The target is the tail protein from Gallibacterium.

Target sequence: MTKVKTDNQKTVTLTTKIKRGENTITDIVINKPNVFALKGLKLVDVLNVDVDAITKLLPRVTSPALTEMEIKSLDIVDFTELATSVITFFIKPDQLETA

Starting antibody Fv, numbered sequentially along each chain: VH: QVQLQQSGPGLVKPSGTLSLTCAVSGASSFLHSYVSWVRQSPGRGLEWIGGILSGRLTFYSPSLKSRVTMSVDQPKNQFSLHLTSVTAADTAVYYCARYHSSREYWGQGTLVTVSS VL: DIQLTQSPSSLSVSVGDRVTITCRASQAIDDLLAWYQQKPGKAPKLLLYAADTLQSGVPSRFSGSGSGTDFTLTISSLQPEDFATYYCQHQYLTRFFGGGTKVEIK

All structures and outcomes here were computed, and none has been tested experimentally.

## Candidate 1

Three replacements came together: VH His32 to Phe, VL Gln91 to Glu and VL Arg95 to Lys. On the target, the histidine touched Val49, Val51, Ile76 and Phe79, the glutamine touched Val44, and the arginine hydrogen-bonded to Asn48.

In silico, the candidate roughly matched the starting design, which remained the working design. Phenylalanine and glutamate kept their predecessors' contacts, while lysine only grazed Asn48 and VH Leu31 lost target Thr80.

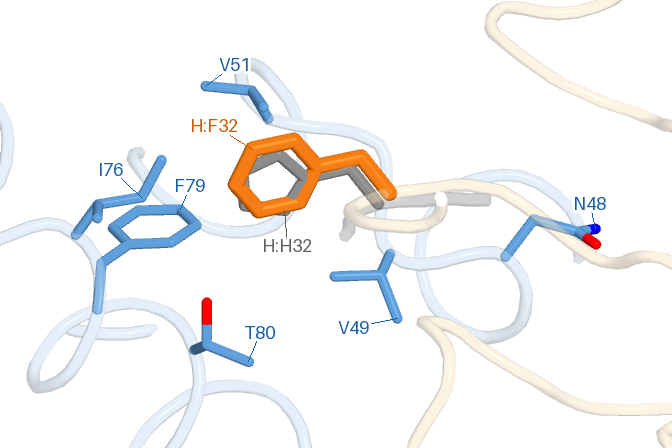
VH His32 to Phe beside target Val49, Val51, Ile76 and Phe79, with the old side chain gray, the new one orange and target residues blue. The close-ups each come from a single predicted structure, whose polar contacts are dashed; a bond that most other predictions lack is treated as absent in the text.

## Candidate 2

The replacement was VH Leu31 to Tyr, in CDR-H1, where leucine rested against the target's helical Ile76 and Thr80.

This outperformed the starting sequence in silico and became the working design. Tyrosine touched the same residues, so its broader ring may simply have covered the helix better.

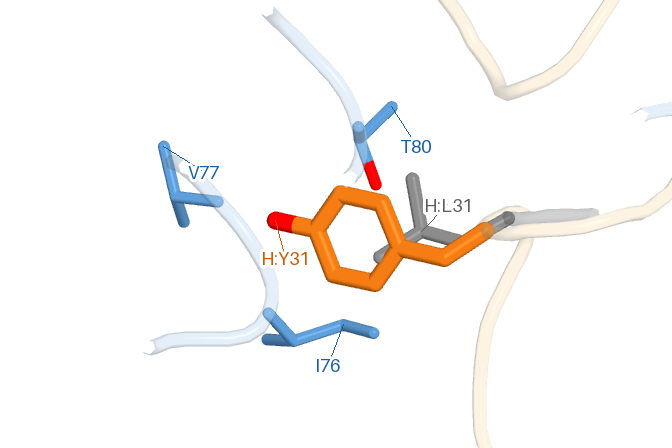
VH Leu31 to Tyr near target Ile76, Val77 and Thr80.

## Candidate 3

VH Leu57 to Lys changed a CDR-H2 residue lying against target Thr84, Thr88 and Leu96.

The candidate underperformed the working design by a wide margin in silico. Lysine kept only Thr84, while VH Leu53 lost target Ile87 and VH Arg56 lost Thr80 and Thr84. A charge on this uncharged patch probably unsettled the loop.

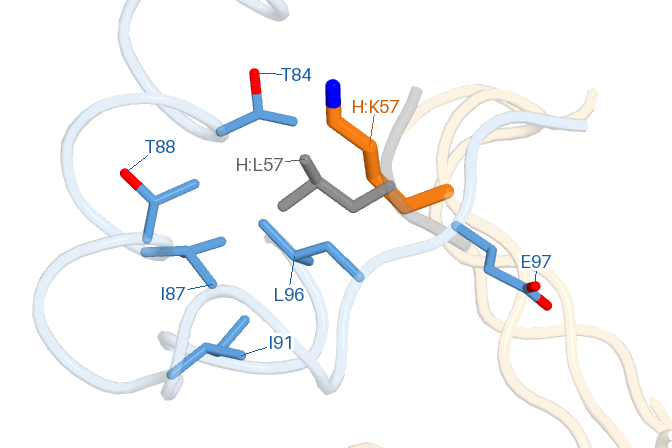
VH Leu57 to Lys near target Thr84, Thr88 and Leu96.

## Candidate 4

This combined VH His32 to Asn, VH Val35 to Trp and VL Arg95 to Lys. The histidine touched target Val51, Ile76 and Phe79, the valine had no steady contact, and the arginine bonded to Asn48.

It ran about level in silico and was not kept. Asparagine retained only Val51, tryptophan found no steady partner, and lysine merely brushed Asn48. The contacts do not explain why these losses cost so little.

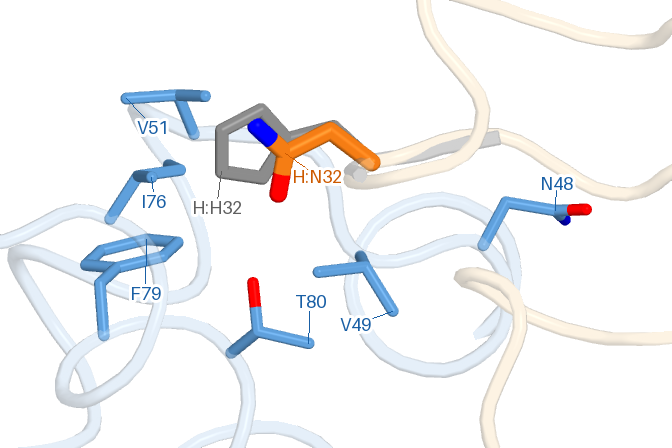
VH His32 to Asn near target Val51, Ile76 and Phe79.

## Candidate 5

VH Leu57 to Trp accompanied the framework replacement VL Tyr49 to Phe. The leucine met target Thr84, Thr88 and Leu96; the tyrosine skimmed Val44.

The pair underperformed severely in silico, and the antibody could not be placed reliably on the target. Tryptophan may have been too bulky for the site, though its effect was not isolated.

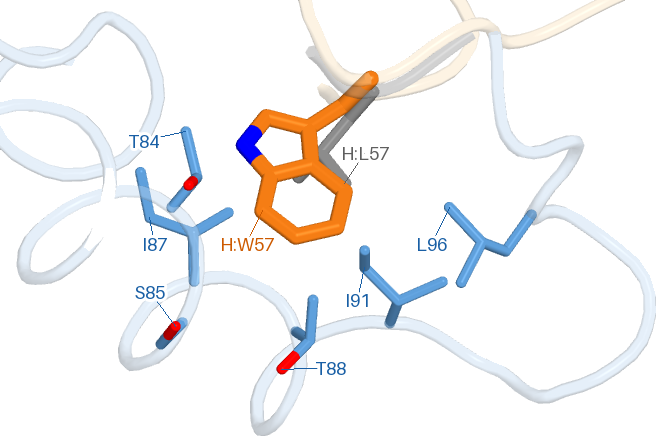
VH Leu57 to Trp, overlaid on the earlier pose, near target Thr84, Thr88 and Leu96.

## Candidate 6

VH Tyr99 to Lys, in CDR-H3, came with VL Ala50 to Met, in CDR-L2. The tyrosine leaned on target Asn48, and the alanine lay just within reach of Lys42 and Val44.

In silico this underperformed heavily, leaving the binding arrangement uncertain. Losing the ring, crowding the alanine's space, or both could have been responsible.

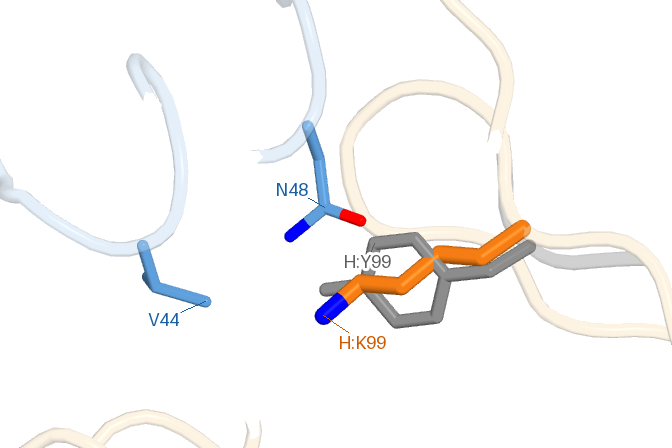
VH Tyr99 to Lys, overlaid on the earlier pose, near target Val44 and Asn48.

## Candidate 7

VH Leu53 to Phe altered a CDR-H2 side chain nestled among target Asn48, Val49 and Ile87.

It greatly underperformed the working design in silico. Phenylalanine held only Val49, and VH Arg56 lost target Thr84. The rigid ring apparently could not fit where branched leucine had.

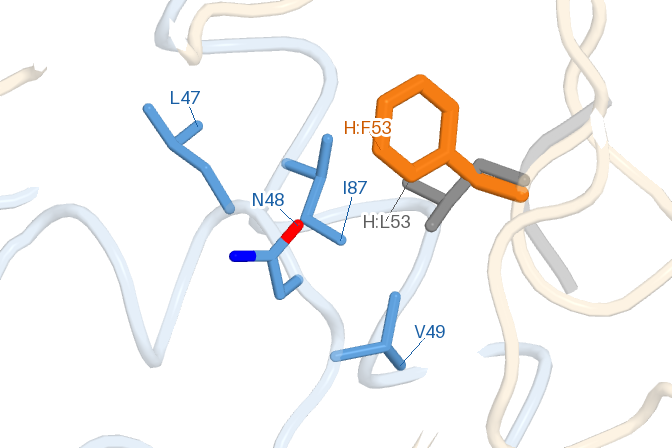
VH Leu53 to Phe near target Asn48, Val49 and Ile87.

## Candidate 8

The replacements were VH Tyr31 to Phe and, in CDR-L3, VL Tyr92 to Arg and VL Thr94 to Glu. VH Tyr31 covered target Ile76 and Thr80. VL Tyr92 touched target Leu47 and hydrogen-bonded to Gln95 and the backbones of Phe90 and Lys92, while the threonine grazed Gln95.

The combination underperformed in silico. Phenylalanine preserved the helix contacts and glutamate settled against Gln95, but arginine engaged only Phe90. That narrower reach was a plausible cause, though not separable from the other replacements.

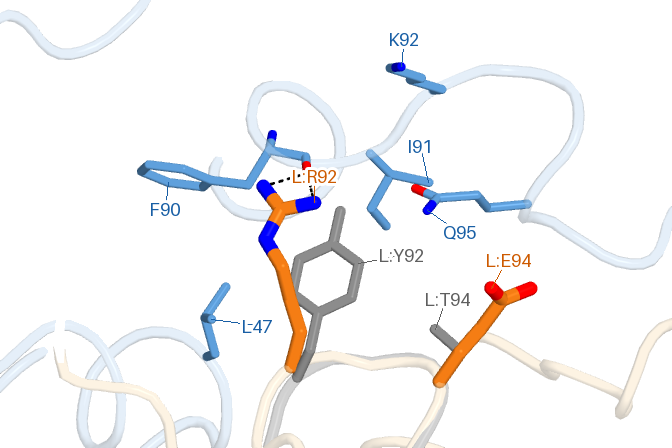
VL Tyr92 to Arg and VL Thr94 to Glu near target Leu47, Phe90, Lys92 and Gln95.

## Candidate 9

VL Arg95 to Lys was tried alone, at the CDR-L3 residue that hydrogen-bonded to target Asn48.

The result in silico was essentially a tie, and arginine stayed. Lysine hardly reached Asn48, suggesting that this bond contributed little.

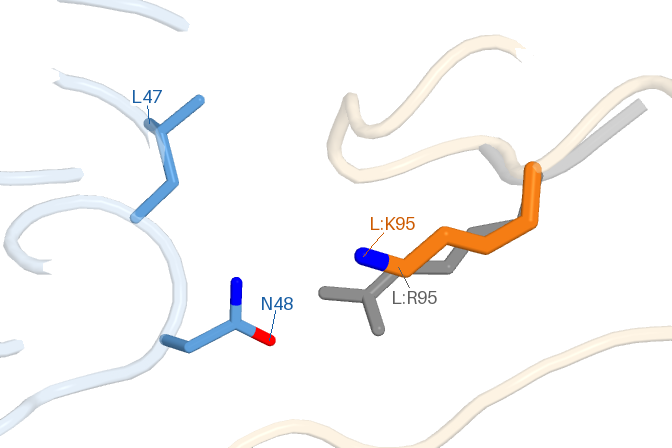
VL Arg95 to Lys near target Leu47 and Asn48.

## Candidate 10

VL Ala50 to Val enlarged a residue in faint contact with target Lys42 and Val44.

In silico, it underperformed the working design. Valine pressed against Val44, but VL Leu32 lost target Leu47. The extra bulk may have shifted the light chain away from a more useful contact.

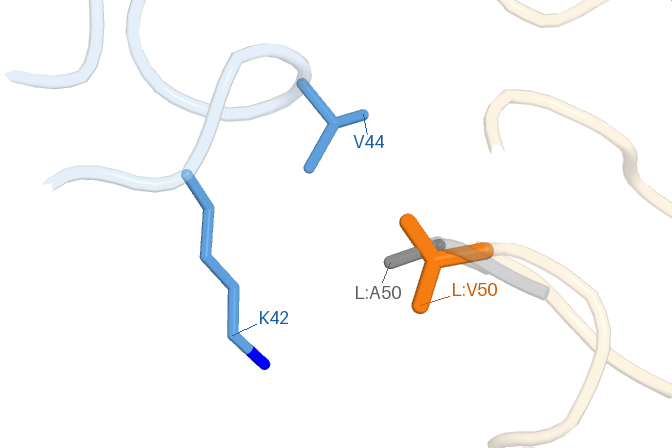
VL Ala50 to Val near target Lys42 and Val44.

## Candidate 11

VH Thr58 to Phe was paired with VH Tyr99 to Trp. The threonine touched target Glu97 and shared a backbone-to-backbone hydrogen bond with it; the tyrosine lay against Asn48.

Together they outperformed the working design in silico, and both were carried forward. The backbone bond survived, tryptophan stayed on Asn48, and VH Leu57 gained target Ile87. A larger ring over Asn48 may have helped, but neither replacement was tested alone.

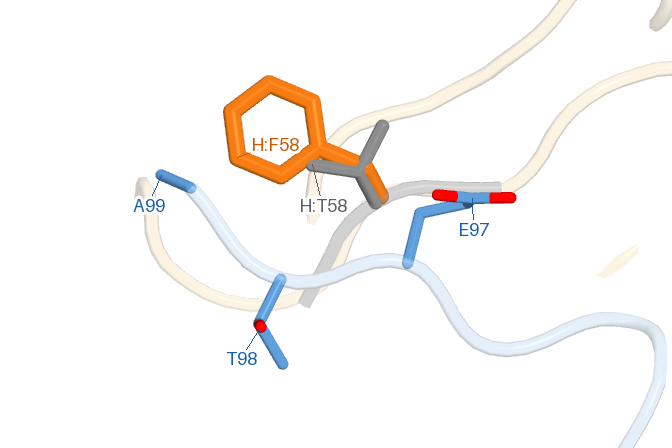
VH Thr58 to Phe near target Glu97, Thr98 and Ala99.

## Candidate 12

This joined VH Phe58 to Lys, VH Trp99 to Ser and VL Gln91 to Leu. The old residues respectively bonded to the target's Glu97 backbone, covered Asn48 and touched Val44.

The candidate underperformed in silico. Lysine kept the backbone bond and lay along Glu97 and Ala99, and leucine retained Val44. Serine, however, made no steady contact, while VH Leu53 lost Asn48 and VH Leu57 lost Ile87. These losses may have outweighed new hydrogen bonds from VH Arg56 and VH Tyr60 to the target's terminal loop.

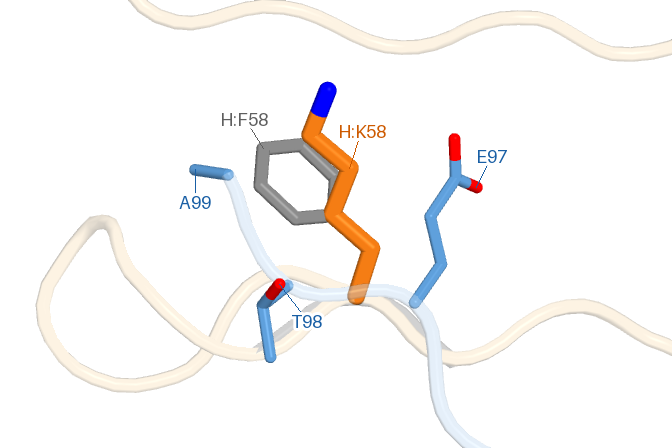
VH Phe58 to Lys near target Glu97, Thr98 and Ala99.

## Candidate 13

VH Phe58 to Ile came with VH His100 to Glu. The phenylalanine's backbone bonded to target Glu97; the histidine had no steady partner.

Performance in silico was about unchanged, so neither was adopted. Isoleucine kept the bond and nestled against Glu97, while glutamate stayed unengaged. A main-chain bond would be expected to tolerate varied side chains.

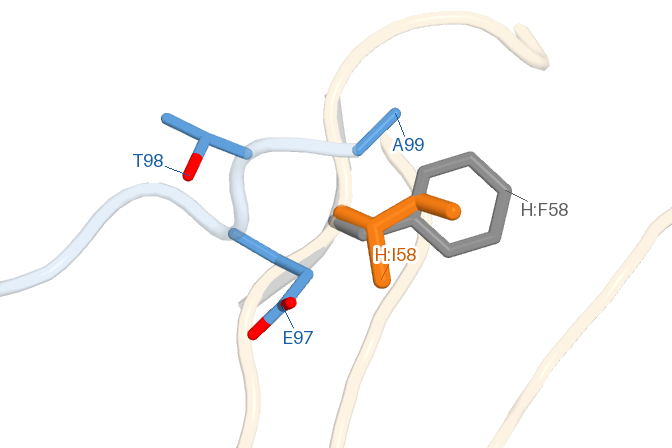
VH Phe58 to Ile near target Glu97, Thr98 and Ala99.

## Candidate 14

VL Leu32 to Asn changed the CDR-L1 residue covering target Leu43, Val44 and Leu47.

It underperformed sharply in silico. Asparagine only skimmed Leu43 and Val44, and VH Leu57 lost target Ile87, although VL Tyr92 picked up Leu47. A polar amide was probably a poor partner for this hydrophobic helix face.

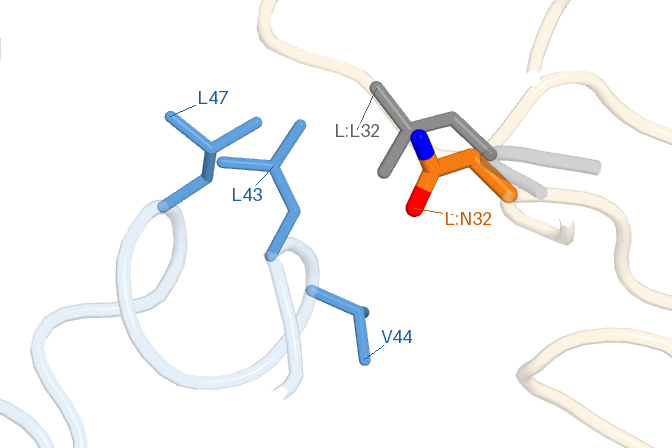
VL Leu32 to Asn near target Leu43, Val44 and Leu47.

## Candidate 15

VH Leu53 to Phe returned, alongside VH Ser101 to Lys. The leucine touched target Asn48, Val49 and Ile87, and the serine brushed Asp50.

The pair underperformed by a large margin in silico. Phenylalanine again kept only Val49. Lysine formed a salt bridge with target Asp52 and VL Arg95 bonded to the Leu47 backbone, but these polar gains apparently could not offset the poorer fit.

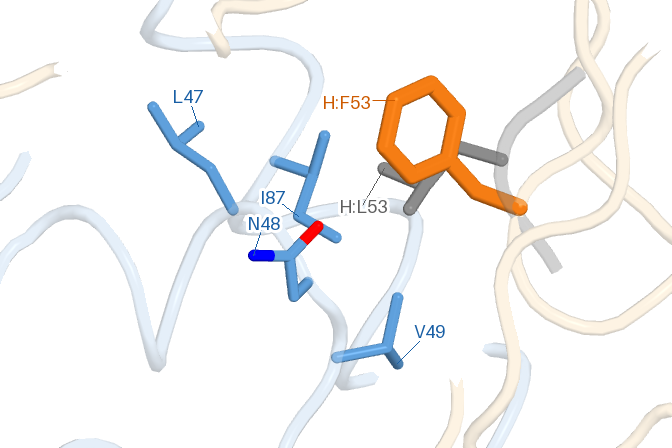
VH Leu53 to Phe near target Asn48, Val49 and Ile87.

## Candidate 16

VL Tyr92 to Leu and VL Leu93 to Tyr swapped neighboring side chains. The tyrosine hydrogen-bonded to the target's Phe90 backbone, and the leucine touched Ile87 and Ile91.

In silico the swap underperformed. The new leucine lost the bond and only grazed Leu47. The new tyrosine touched Ile91 and bonded to target Gln95 and the Lys92 backbone, but neither it nor VH Leu57 kept Ile87. Uncovering that hydrophobic residue may have contributed.

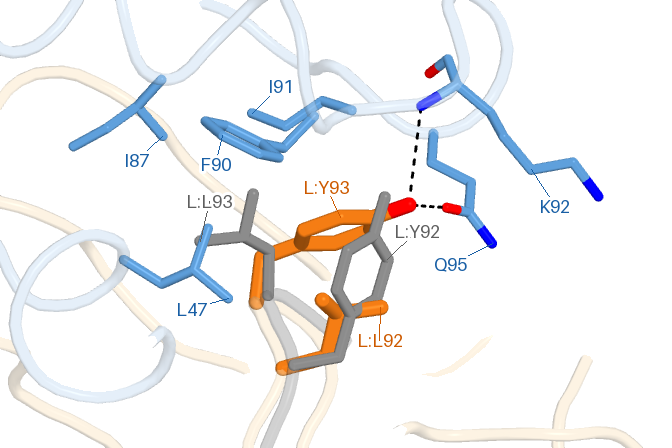
VL Tyr92 to Leu and VL Leu93 to Tyr near target Leu47, Ile87, Phe90, Ile91 and Gln95.

## Candidate 17

VH Leu57 to Ala accompanied VH Tyr60 to Leu. The original leucine touched target Thr84, Ile87, Thr88 and Leu96, and the tyrosine touched Glu97.

This underperformed badly in silico. VH Leu60 retained Glu97, whereas alanine scarcely reached Thr84 and Leu96. An underfilled site was the likelier cause, though the replacements were not separated.

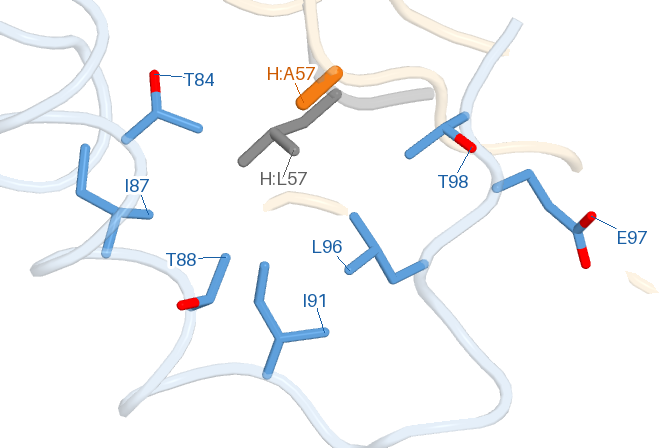
VH Leu57 to Ala near target Thr84, Ile87, Thr88 and Leu96.

## Candidate 18

The replacements were VH His32 to Leu, VH Phe58 to Ile and VL Thr94 to Ile. The histidine touched target Val51, Ile76 and Phe79, the phenylalanine bonded to Glu97's backbone, and the threonine grazed Gln95.

The candidate outperformed the working design in silico, and all three were kept. VH Leu32 added Val49, VH Ile58 kept the bond while lying along Glu97 and Ala99, and VL Ile94 met Ile91 and Gln95. VH Arg56 also gained a backbone bond with Ala99, and VL Tyr92 regained Leu47. Broader nonpolar coverage probably helped, but no single replacement could be credited.

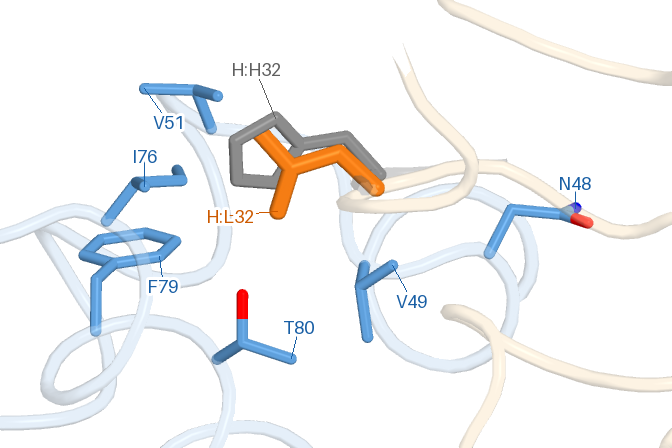
VH His32 to Leu near target Val49, Val51, Ile76 and Phe79.

## The resulting design

Candidate 18 was the best overall, far outperforming the start in silico with a confidently predicted interface. It carried Tyr31, Leu32, Ile58 and Trp99 in VH, and Ile94 in VL.

Final sequence: VH: QVQLQQSGPGLVKPSGTLSLTCAVSGASSFYLSYVSWVRQSPGRGLEWIGGILSGRLIFYSPSLKSRVTMSVDQPKNQFSLHLTSVTAADTAVYYCARWHSSREYWGQGTLVTVSS VL: DIQLTQSPSSLSVSVGDRVTITCRASQAIDDLLAWYQQKPGKAPKLLLYAADTLQSGVPSRFSGSGSGTDFTLTISSLQPEDFATYYCQHQYLIRFFGGGTKVEIK

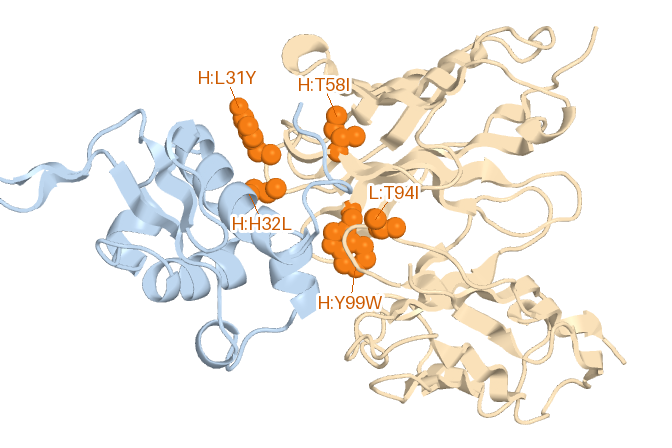
The final complex, with the target pale blue, the binder pale orange and side chains that differ from the start as orange spheres.

## What the target wants

The predictions favored closely fitted leucines at the core: VH Leu53 against target Asn48, Val49 and Ile87; VH Leu57 against Thr84, Ile87, Thr88 and Leu96; and VL Leu32 against Leu43, Val44 and Leu47. Every candidate that altered one of these fared far worse.

Around that core, they favored VH Tyr31 over target Ile76 and Thr80. Evidence from combined replacements also supported a large aromatic at VH position 99 over Asn48, VL Tyr92 bonding to the Phe90 backbone, and VL Leu93 covering Ile87 and Ile91. VH positions 32 and 58 were more permissive, with the latter holding Glu97 through its main chain. Aliphatic residues there and at VL position 94 were favored as a set, and VL position 95 accepted arginine or lysine.

The predictions argued against making the core leucines charged, polar, smaller or aromatic, against enlarging VL Ala50, and against trading hydrophobic fit for peripheral salt bridges or hydrogen bonds.